Side-chain changes in a nanobody modelled against a bacterial restriction endonuclease domain-containing protein

The target was a bacterial protein containing a restriction endonuclease domain; the sequence used may cover only one domain. Its site spanned several strands and loops and the edge of a helix, mixing aromatic and charged side chains.

Target sequence: MIEMVKVKIPVRLRGISFENVWAEQLTDGIARIKNIPCYSSKYKYMDVVSFDPETLIIQYMVVEGGYTRPRYIQSTRDPQLELEYWFDKGYLIEFYSRNMYGVCRKRNREEWKRDKEINWRTDLPANCINIYEEASNNGNP

Starting nanobody sequence: EVQLVESGGGLVQTGDSLRLSCAASGSGYLFSDVAWFRQAPGKQRELVARVTANGEAEYADFAKVRFTISRDTAKQTVYLQMSSLRPEDTAVYYCAVLTASYDYWGQGTQVTVSS

Modelled complex:
């Protein structure tokens, strides 16, 4: 049986100590993250993490899932168009609201070697702004 | 805000098939992971199936053979095709969009499988 658990990622935001993500529990205290985290890039989509079953707080990375750091985008375009654009480029997209979403994709061999995303900027739609680079004042979508 | 509406539930007989639908309304957008859960009377809510934005599906063990989750991008709708229904499948079925910032749940649709 797949057991889903909501685990907590510590964050450094005003008034917010944690963000929640859904994860697939693999065994007691070990889970695979199934969301693109909204504020943190330390723990990423598909990462396998250890968590405290009493507090649900993530303790450490067990194994990386192999996805890039998320990029957060604020856009006024039709969400359908945003989805189609990013799917054509091989990205996963997760909407946090109508105007705010995160994207990530599997790292390629070059990015595994350098532990960073190559060509990220060429995938950004012309009229979108990377919210992460503009700083998140509230920490919420 | 995402609002989810389930439909397609009803009373059926053992061995029948039934297709549940989940559609988003308002500012809703079914491009995040969507899951079907069920809750039988007196039981905990349990995962049935989950489909990623990319169309990858995951199933609970009881659902692997008999149920299929899918999405129709043109209609922005997620489906749960249930085949070979059994009395133990009787439950309220909920669809959910489980994002990092929000959990959106439908109100549920009743599925009842008679002997």
């Amino acid at each position: 049986m797949i057991e889903m658990v909501k685990v907590k990622i510590p964050v450094r935001l005003r008034g917010i100590s944690f963000e929640n993500v859904w994860a697939e529990q693999l065994t007691d205290g070990i889970a695979r993250i199934k969301n693109i985290p909204c504020y943190s890039s330390k723990y990423k989509y598909m990462d396998v993490v250890s968590f405290d079953p009493e507090t649900l707080i993530i303790q450490y990375m067990v194994v990386e899932g192999g996805y890039t750091r998320p990029r957060y985008i604020q856009s006024t375009r039709d969400p359908q168009l945003e989805l189609e654009y990013w799917f054509d480029k091989g990205y996963l997209i997760e909407f946090y609201s109508r105007n705010m979403y995160g994207v990530c994709r599997k790292r390629n061999r070059e990015e595994w070697k350098r532990d960073k995303e190559i060509n990220w900027r060429t995938d950004l739609p012309a009229n979108c702004i990377n919210i992460y680079e503009e700083a998140s004042n509230n920490g919420n979508p | 805000e995402v609002q989810l509406v389930e439909s397609g539930g009803g009373l059926v007989q053992t061995g029948d098939s039934l297709r549940l639908s989940c559609a988003a309304s308002g500012s809703g957008y079914l491009f995040s992971d969507v899951a079907w859960f069920r809750q039988a009377p007196g039981k905990q809510r349990e995962l049935v199936a989950r489909v990623t934005a990319n169309g990858e599906a995951e199933y609970a063990d009881f659902a692997k053979v008999r149920f299929t989750i899918s999405r129709d991008t043109a209609k922005q709708t997620v489906y749960l095709q249930m085949s070979s229904l059994r009395p133990e499948d009787t439950a309220v079925y909920y669809c959910a969009v489980l994002t990092a910032s929000y959990d959106y749940w439908g109100q549920g649709t009743q599925v009842t499988v008679s002997s």

All structures and binding effects below were computed, and none was measured. Residues are numbered sequentially along each chain, without an antibody numbering scheme, and belong to the nanobody unless marked as the target's. Each mutant was built on and compared with the best design so far, called the template.

Initially, CDR1 lay against target F95, CDR2 reached target K34 and L92, and CDR3 met target K6, W22, N35 and E94.

For Y59I+T99R, predicted affinity fell below that of the template. Y59 in CDR2 had only grazed target I2, and T99 in CDR3 had lightly touched target W22, N35, E94 and F95. The mutant could not be placed reliably, and these marginal contacts did not explain the loss.

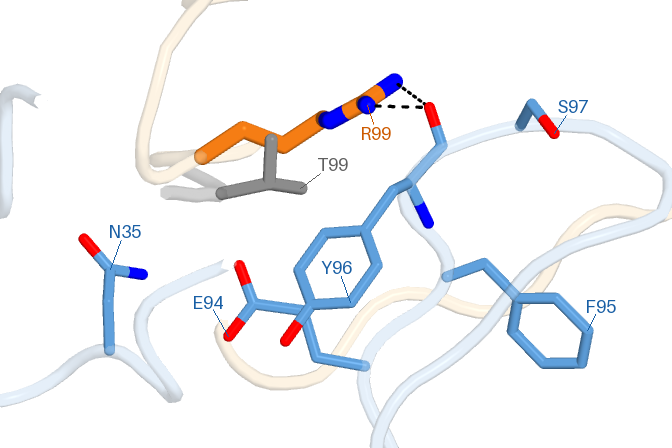
T99R near target N35, E94 and F95, with the old side chain gray, the new one orange and target residues blue. Throughout, dashed lines are the polar contacts of just the one model drawn; the description keeps to bonds found in a majority of the models.

The F31L+A100F+D103L mutant was expected to bind far less avidly than the template. F31 in CDR1 had rested on target F95, and A100 in CDR3 against target N35 and P37. D103, also in CDR3, had formed a salt bridge with target K6 and a hydrogen bond with target W22, neither possible for a leucine side chain. No dependable pose emerged.

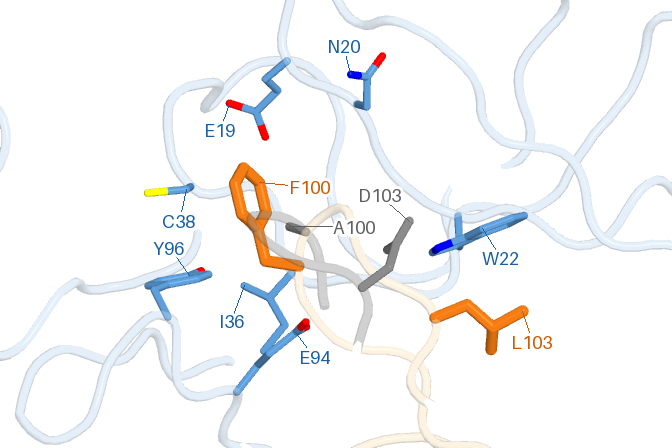
A100F+D103L near target N20, W22 and E94.

Introducing Y102V+D103L sharply lowered predicted binding, and the pose was again uncertain. Y102 in CDR3 had merely brushed target Y96, so removal of the D103 carboxylate seemed the likelier cause.

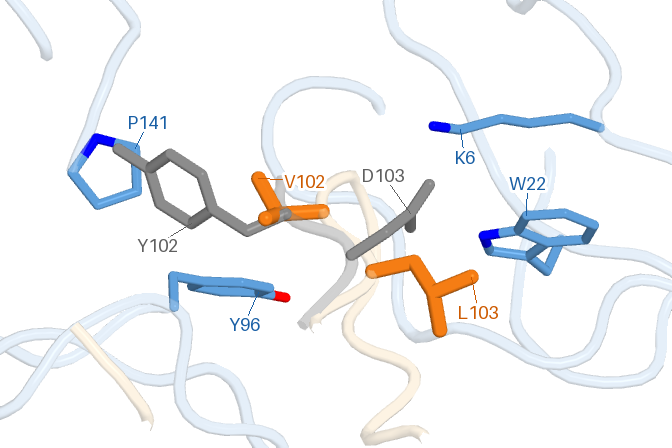
Y102V+D103L, laid onto the template's pose, near target K6, W22 and Y96.

Computed binding strength for L30R+N54R was far higher than for the template. In CDR1, L30 had lacked a stable partner, whereas R30 formed a salt bridge with target E84. In CDR2, N54 had leaned on target L92; R54 lay against target F87 and G90 and hydrogen-bonded to the backbone of target F87 and Y91. Arginine's reach and hydrogen-bond donors plausibly suited both places. The pose shifted, bringing F31 against target E84, F87 and I93, while S32 lost its bond to the target F95 backbone. This mutant became the template.

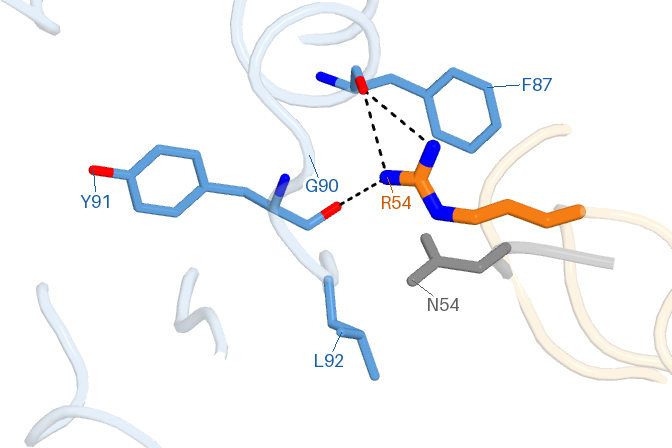
N54R near target F87, G90 and Y91.

When F31W+L98A was introduced, modelled binding declined. W31 kept the contacts of F31 with target L83, E84, F87 and I93 and added target F95. In CDR3, A98 still touched target W22 and bonded through its backbone to target N35. The contacts offered no clear explanation, although alanine may have covered the tryptophan less fully. The template was kept.

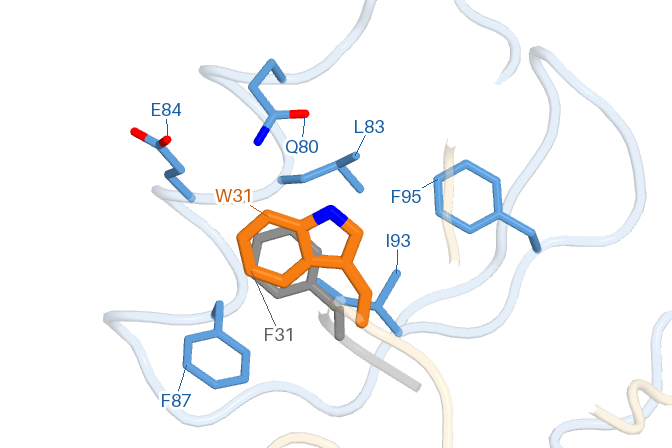
F31W near target L83, E84, F87, I93 and F95.

For T99R+S101G, predicted affinity improved over the template. Position 99 moved its contact from target E94 to F95, and position 101, also in CDR3, exchanged contact with target Y96 for a light touch on target K6. R30 also gained contact with target F87. Glycine may have let the loop settle more easily. T99R had earlier appeared in a weaker mutant, so its effect may depend on context, or Y59I may have caused that loss. Both changes were carried forward.

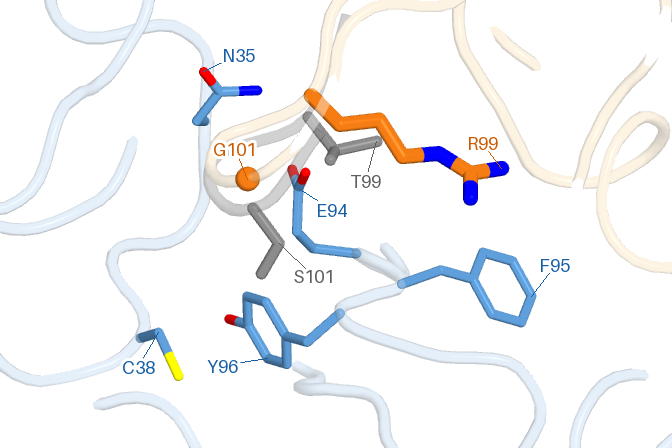
T99R+S101G near target E94, F95 and Y96.

The L98T+R99M mutant was predicted to bind much less avidly than the template. L98 had lain against target W22 and R99 against target F95. The changes shortened one side chain and removed the other's charge, but without a trustworthy pose their effects could not be traced.

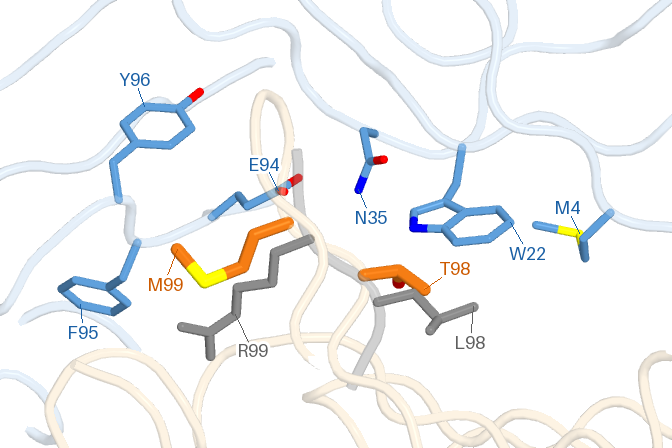
L98T+R99M near target W22, N35 and F95.

Introducing S27A+S32Q+Y102P raised predicted binding. In CDR1, A27 met target F95, where serine had made no lasting contact. S32 had only grazed that residue, whereas the longer Q32 lay against target E94 and F95, hydrogen-bonding to the former and to the backbone of the latter. P102 skimmed target K6, Y132 and A135, where tyrosine had had no steady partner, and may have stiffened CDR3. The R99 and G101 backbones now bonded to target K6, and R99 to the target Y96 backbone. Although R99 left target F95 and E58 lost its salt bridge with target K34, all three changes entered the template.

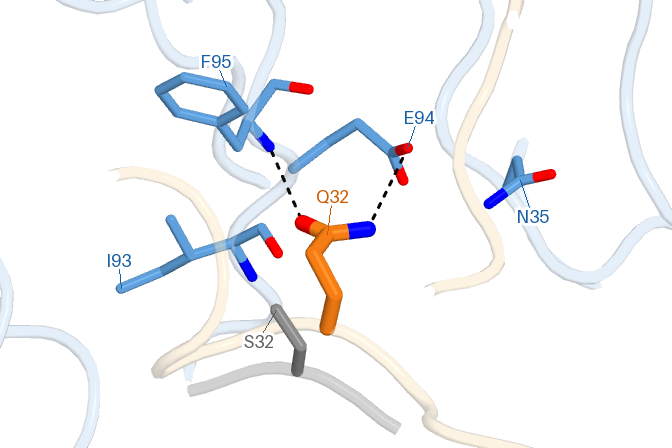
S32Q near target E94 and F95.

Modelled binding strength for A53M+A100N+D103F was far lower than for the template. A53 in CDR2 had sat against target F87, and A100 against target N35 with a backbone bond to target E94. Larger residues may have crowded these places, and F103 could not pair with target K6. The pose was too uncertain to tell.

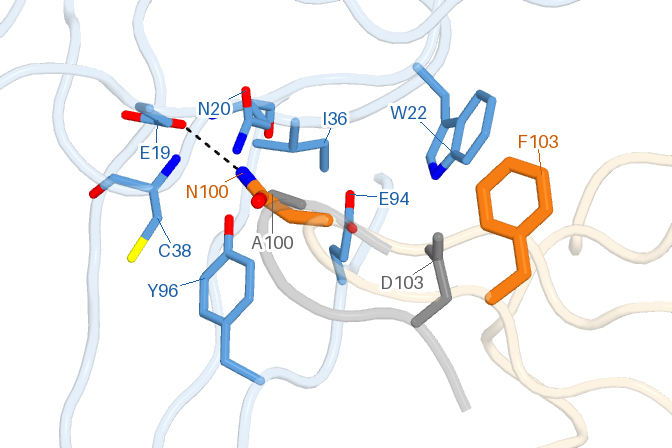
A100N+D103F near target N20, W22 and E94.

When G28R+F31P was introduced, predicted binding declined steeply. In CDR1, G28 had brushed target F95, and R28 found no steady partner. P31 touched only target F95, abandoning the patch the phenyl ring had covered. The pose shifted, and both the R30 salt bridge and the Q32 contacts with target E94 disappeared.

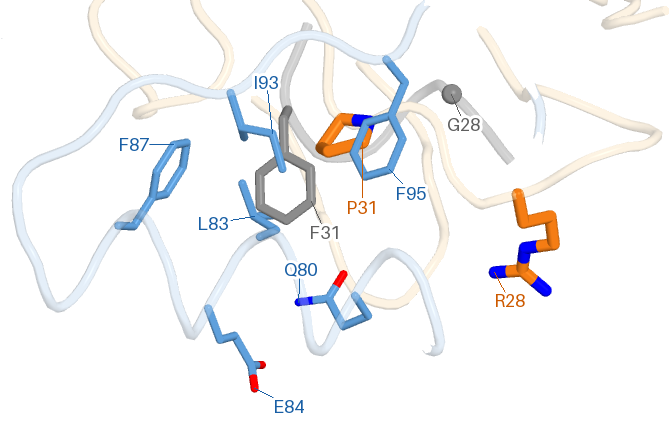
G28R+F31P near target L83, F87, I93 and F95.

For L98V+R99E, computed affinity was greatly diminished. V98 still met target W22 and bonded through its backbone to target N35. E99 lost the bonds to target K6 and Y96 and lay against target E94 and F95, possibly bringing like charges together. Q32 also lost its hydrogen bonds, and a restored salt bridge between E58 and target K34 did not compensate.

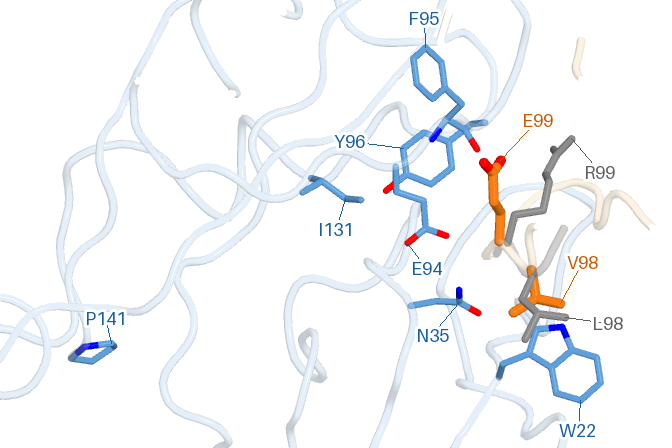
L98V+R99E near target W22, E94, F95 and Y96.

The R30N+F31L+R99S mutant was expected to bind far less avidly than the template. Neutral N30 lost the salt bridge with target E84 and only grazed target Q80. In a shifted pose, L31 left the phenylalanine's patch for target P79, Q80 and F95. S99 made backbone bonds to target K6 and W22 but none to target Y96. Q32 also parted from target E94, and A53 from target F87.

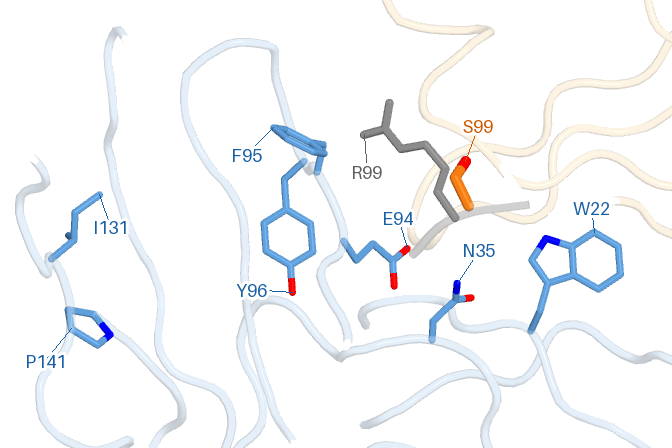
R99S near target W22, E94, F95 and Y96.

Introducing Q32K+G101D greatly lowered predicted binding. Despite its positive charge, K32 did not pair with target E94; it lost the glutamine's hydrogen bonds and only brushed target F95. D101 gained a salt bridge with target K6 and a hydrogen bond to target N20, but the glycine's backbone bonds to both disappeared, as did the R99 bonds to target K6 and Y96. The backbone network may have mattered more than the added charge pair.

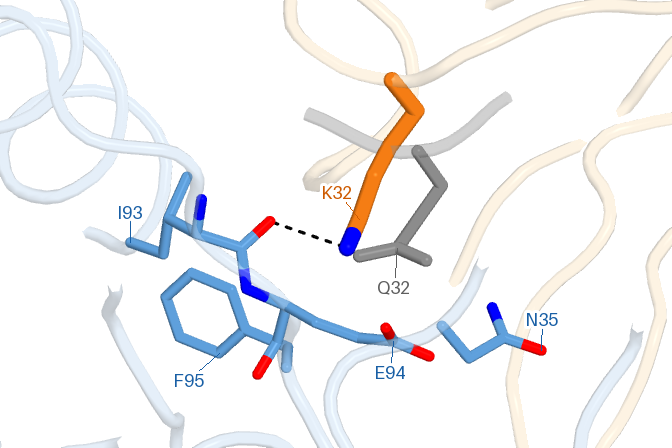
Q32K near target E94 and F95.

Predicted binding strength for R54E+D103Q was much lower than for the template, with no reliable pose. Glutamate could not donate the hydrogen bonds that R54 had presumably offered the backbone of target F87 and Y91. Glutamine, though polar, lacked the charge that had paired D103 with target K6. Either loss could have been responsible.

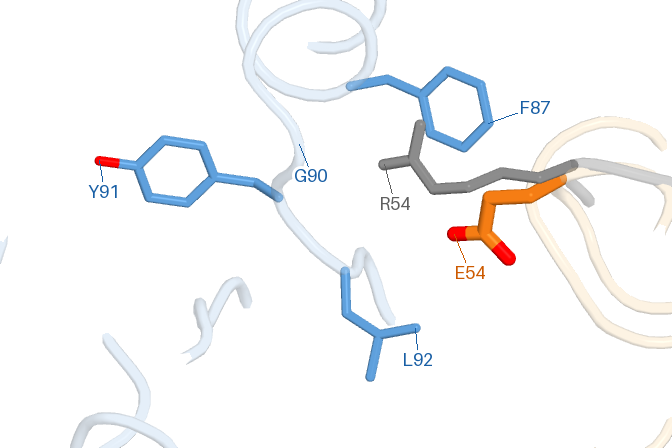
R54E, laid onto the template's pose, near target F87, G90 and Y91.

When F31S+G101D was introduced, modelled binding dropped sharply. Small, polar S31 retained only target I93 from the phenylalanine's patch. D101 again paired with target K6 and bonded to target N20, while R99 again lost its backbone bond to target K6. The pose shifted, and R30 traded its salt bridge with target E84 for a hydrogen bond to target Q80.

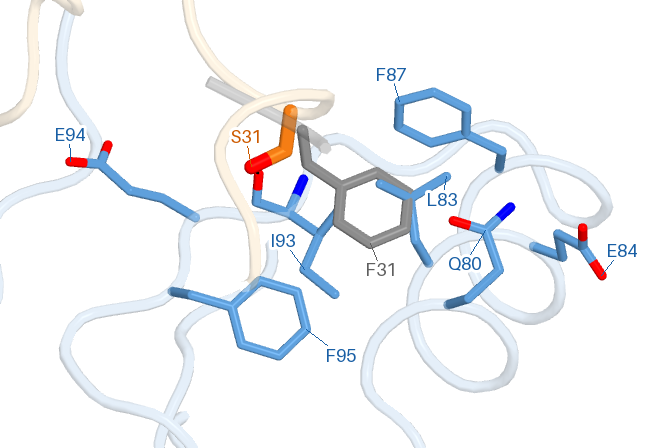
F31S near target L83, E84, F87 and I93.

For R30Y+R99A+G101S, predicted affinity fell far below that of the template. Y30 rested on target L83 instead of pairing with target E84. A99 kept the backbone bond to target K6 but lost the bond to target Y96, and S101 only grazed target N20, without the glycine's backbone bonds. The shifted pose also loosened the hold of A53 and R54 on target F87.

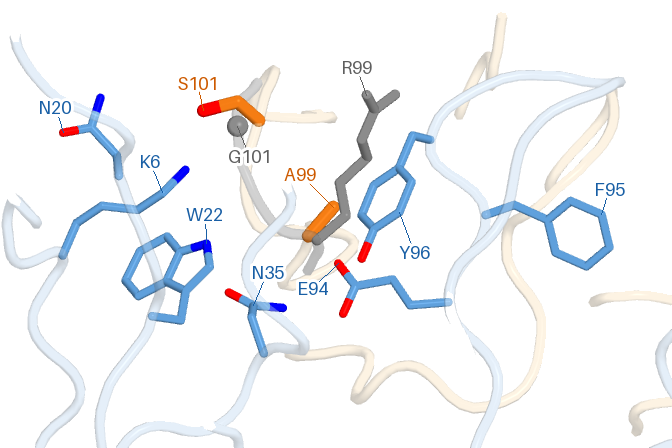
R99A+G101S near target K6, N20 and Y96.

The best design overall was therefore the template carrying S27A+L30R+S32Q+N54R+T99R+S101G+Y102P. It was predicted to bind far better than the starting nanobody, and its interface was modelled with confidence.

Final nanobody sequence: EVQLVESGGGLVQTGDSLRLSCAASGAGYRFQDVAWFRQAPGKQRELVARVTARGEAEYADFAKVRFTISRDTAKQTVYLQMSSLRPEDTAVYYCAVLRAGPDYWGQGTQVTVSS

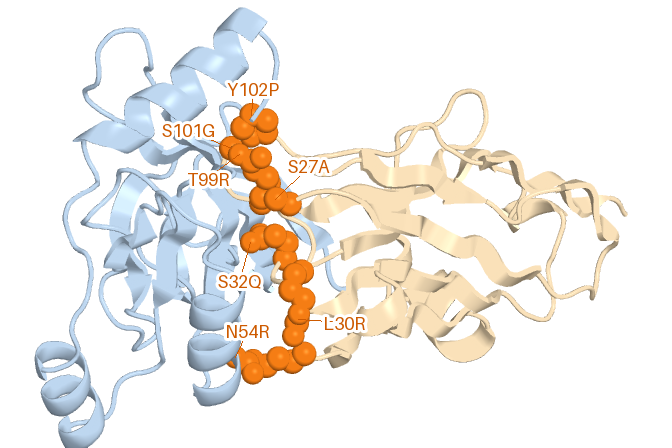
The final complex, with the target pale blue, the nanobody pale orange and side chains that differ from the start as orange spheres.

Because changes always came in combination, the preferences at single positions remain inferences. Around the target helix, the predictions favored a positive R30 opposite target E84, a phenyl ring at 31 against target L83, F87 and I93, a small A53, and the long hydrogen-bond donor R54 at the backbone of target F87 and Y91. Along the strand bearing target E94 and F95, they favored the neutral amide of Q32 and small residues at 27 and 100. In CDR3, they favored hydrophobic L98 against target W22, R99 reaching the target Y96 backbone, glycine at 101 beside target K6 and N20, followed by P102, and a carboxylate at 103 engaging target K6 and W22.

The predictions disfavored mutants that removed the D103 charge, replaced F31 or any of the three introduced arginines, shortened L98, enlarged A100 or restored a side chain at 101. New salt bridges did not rescue predicted binding when the existing hydrogen bonds were lost.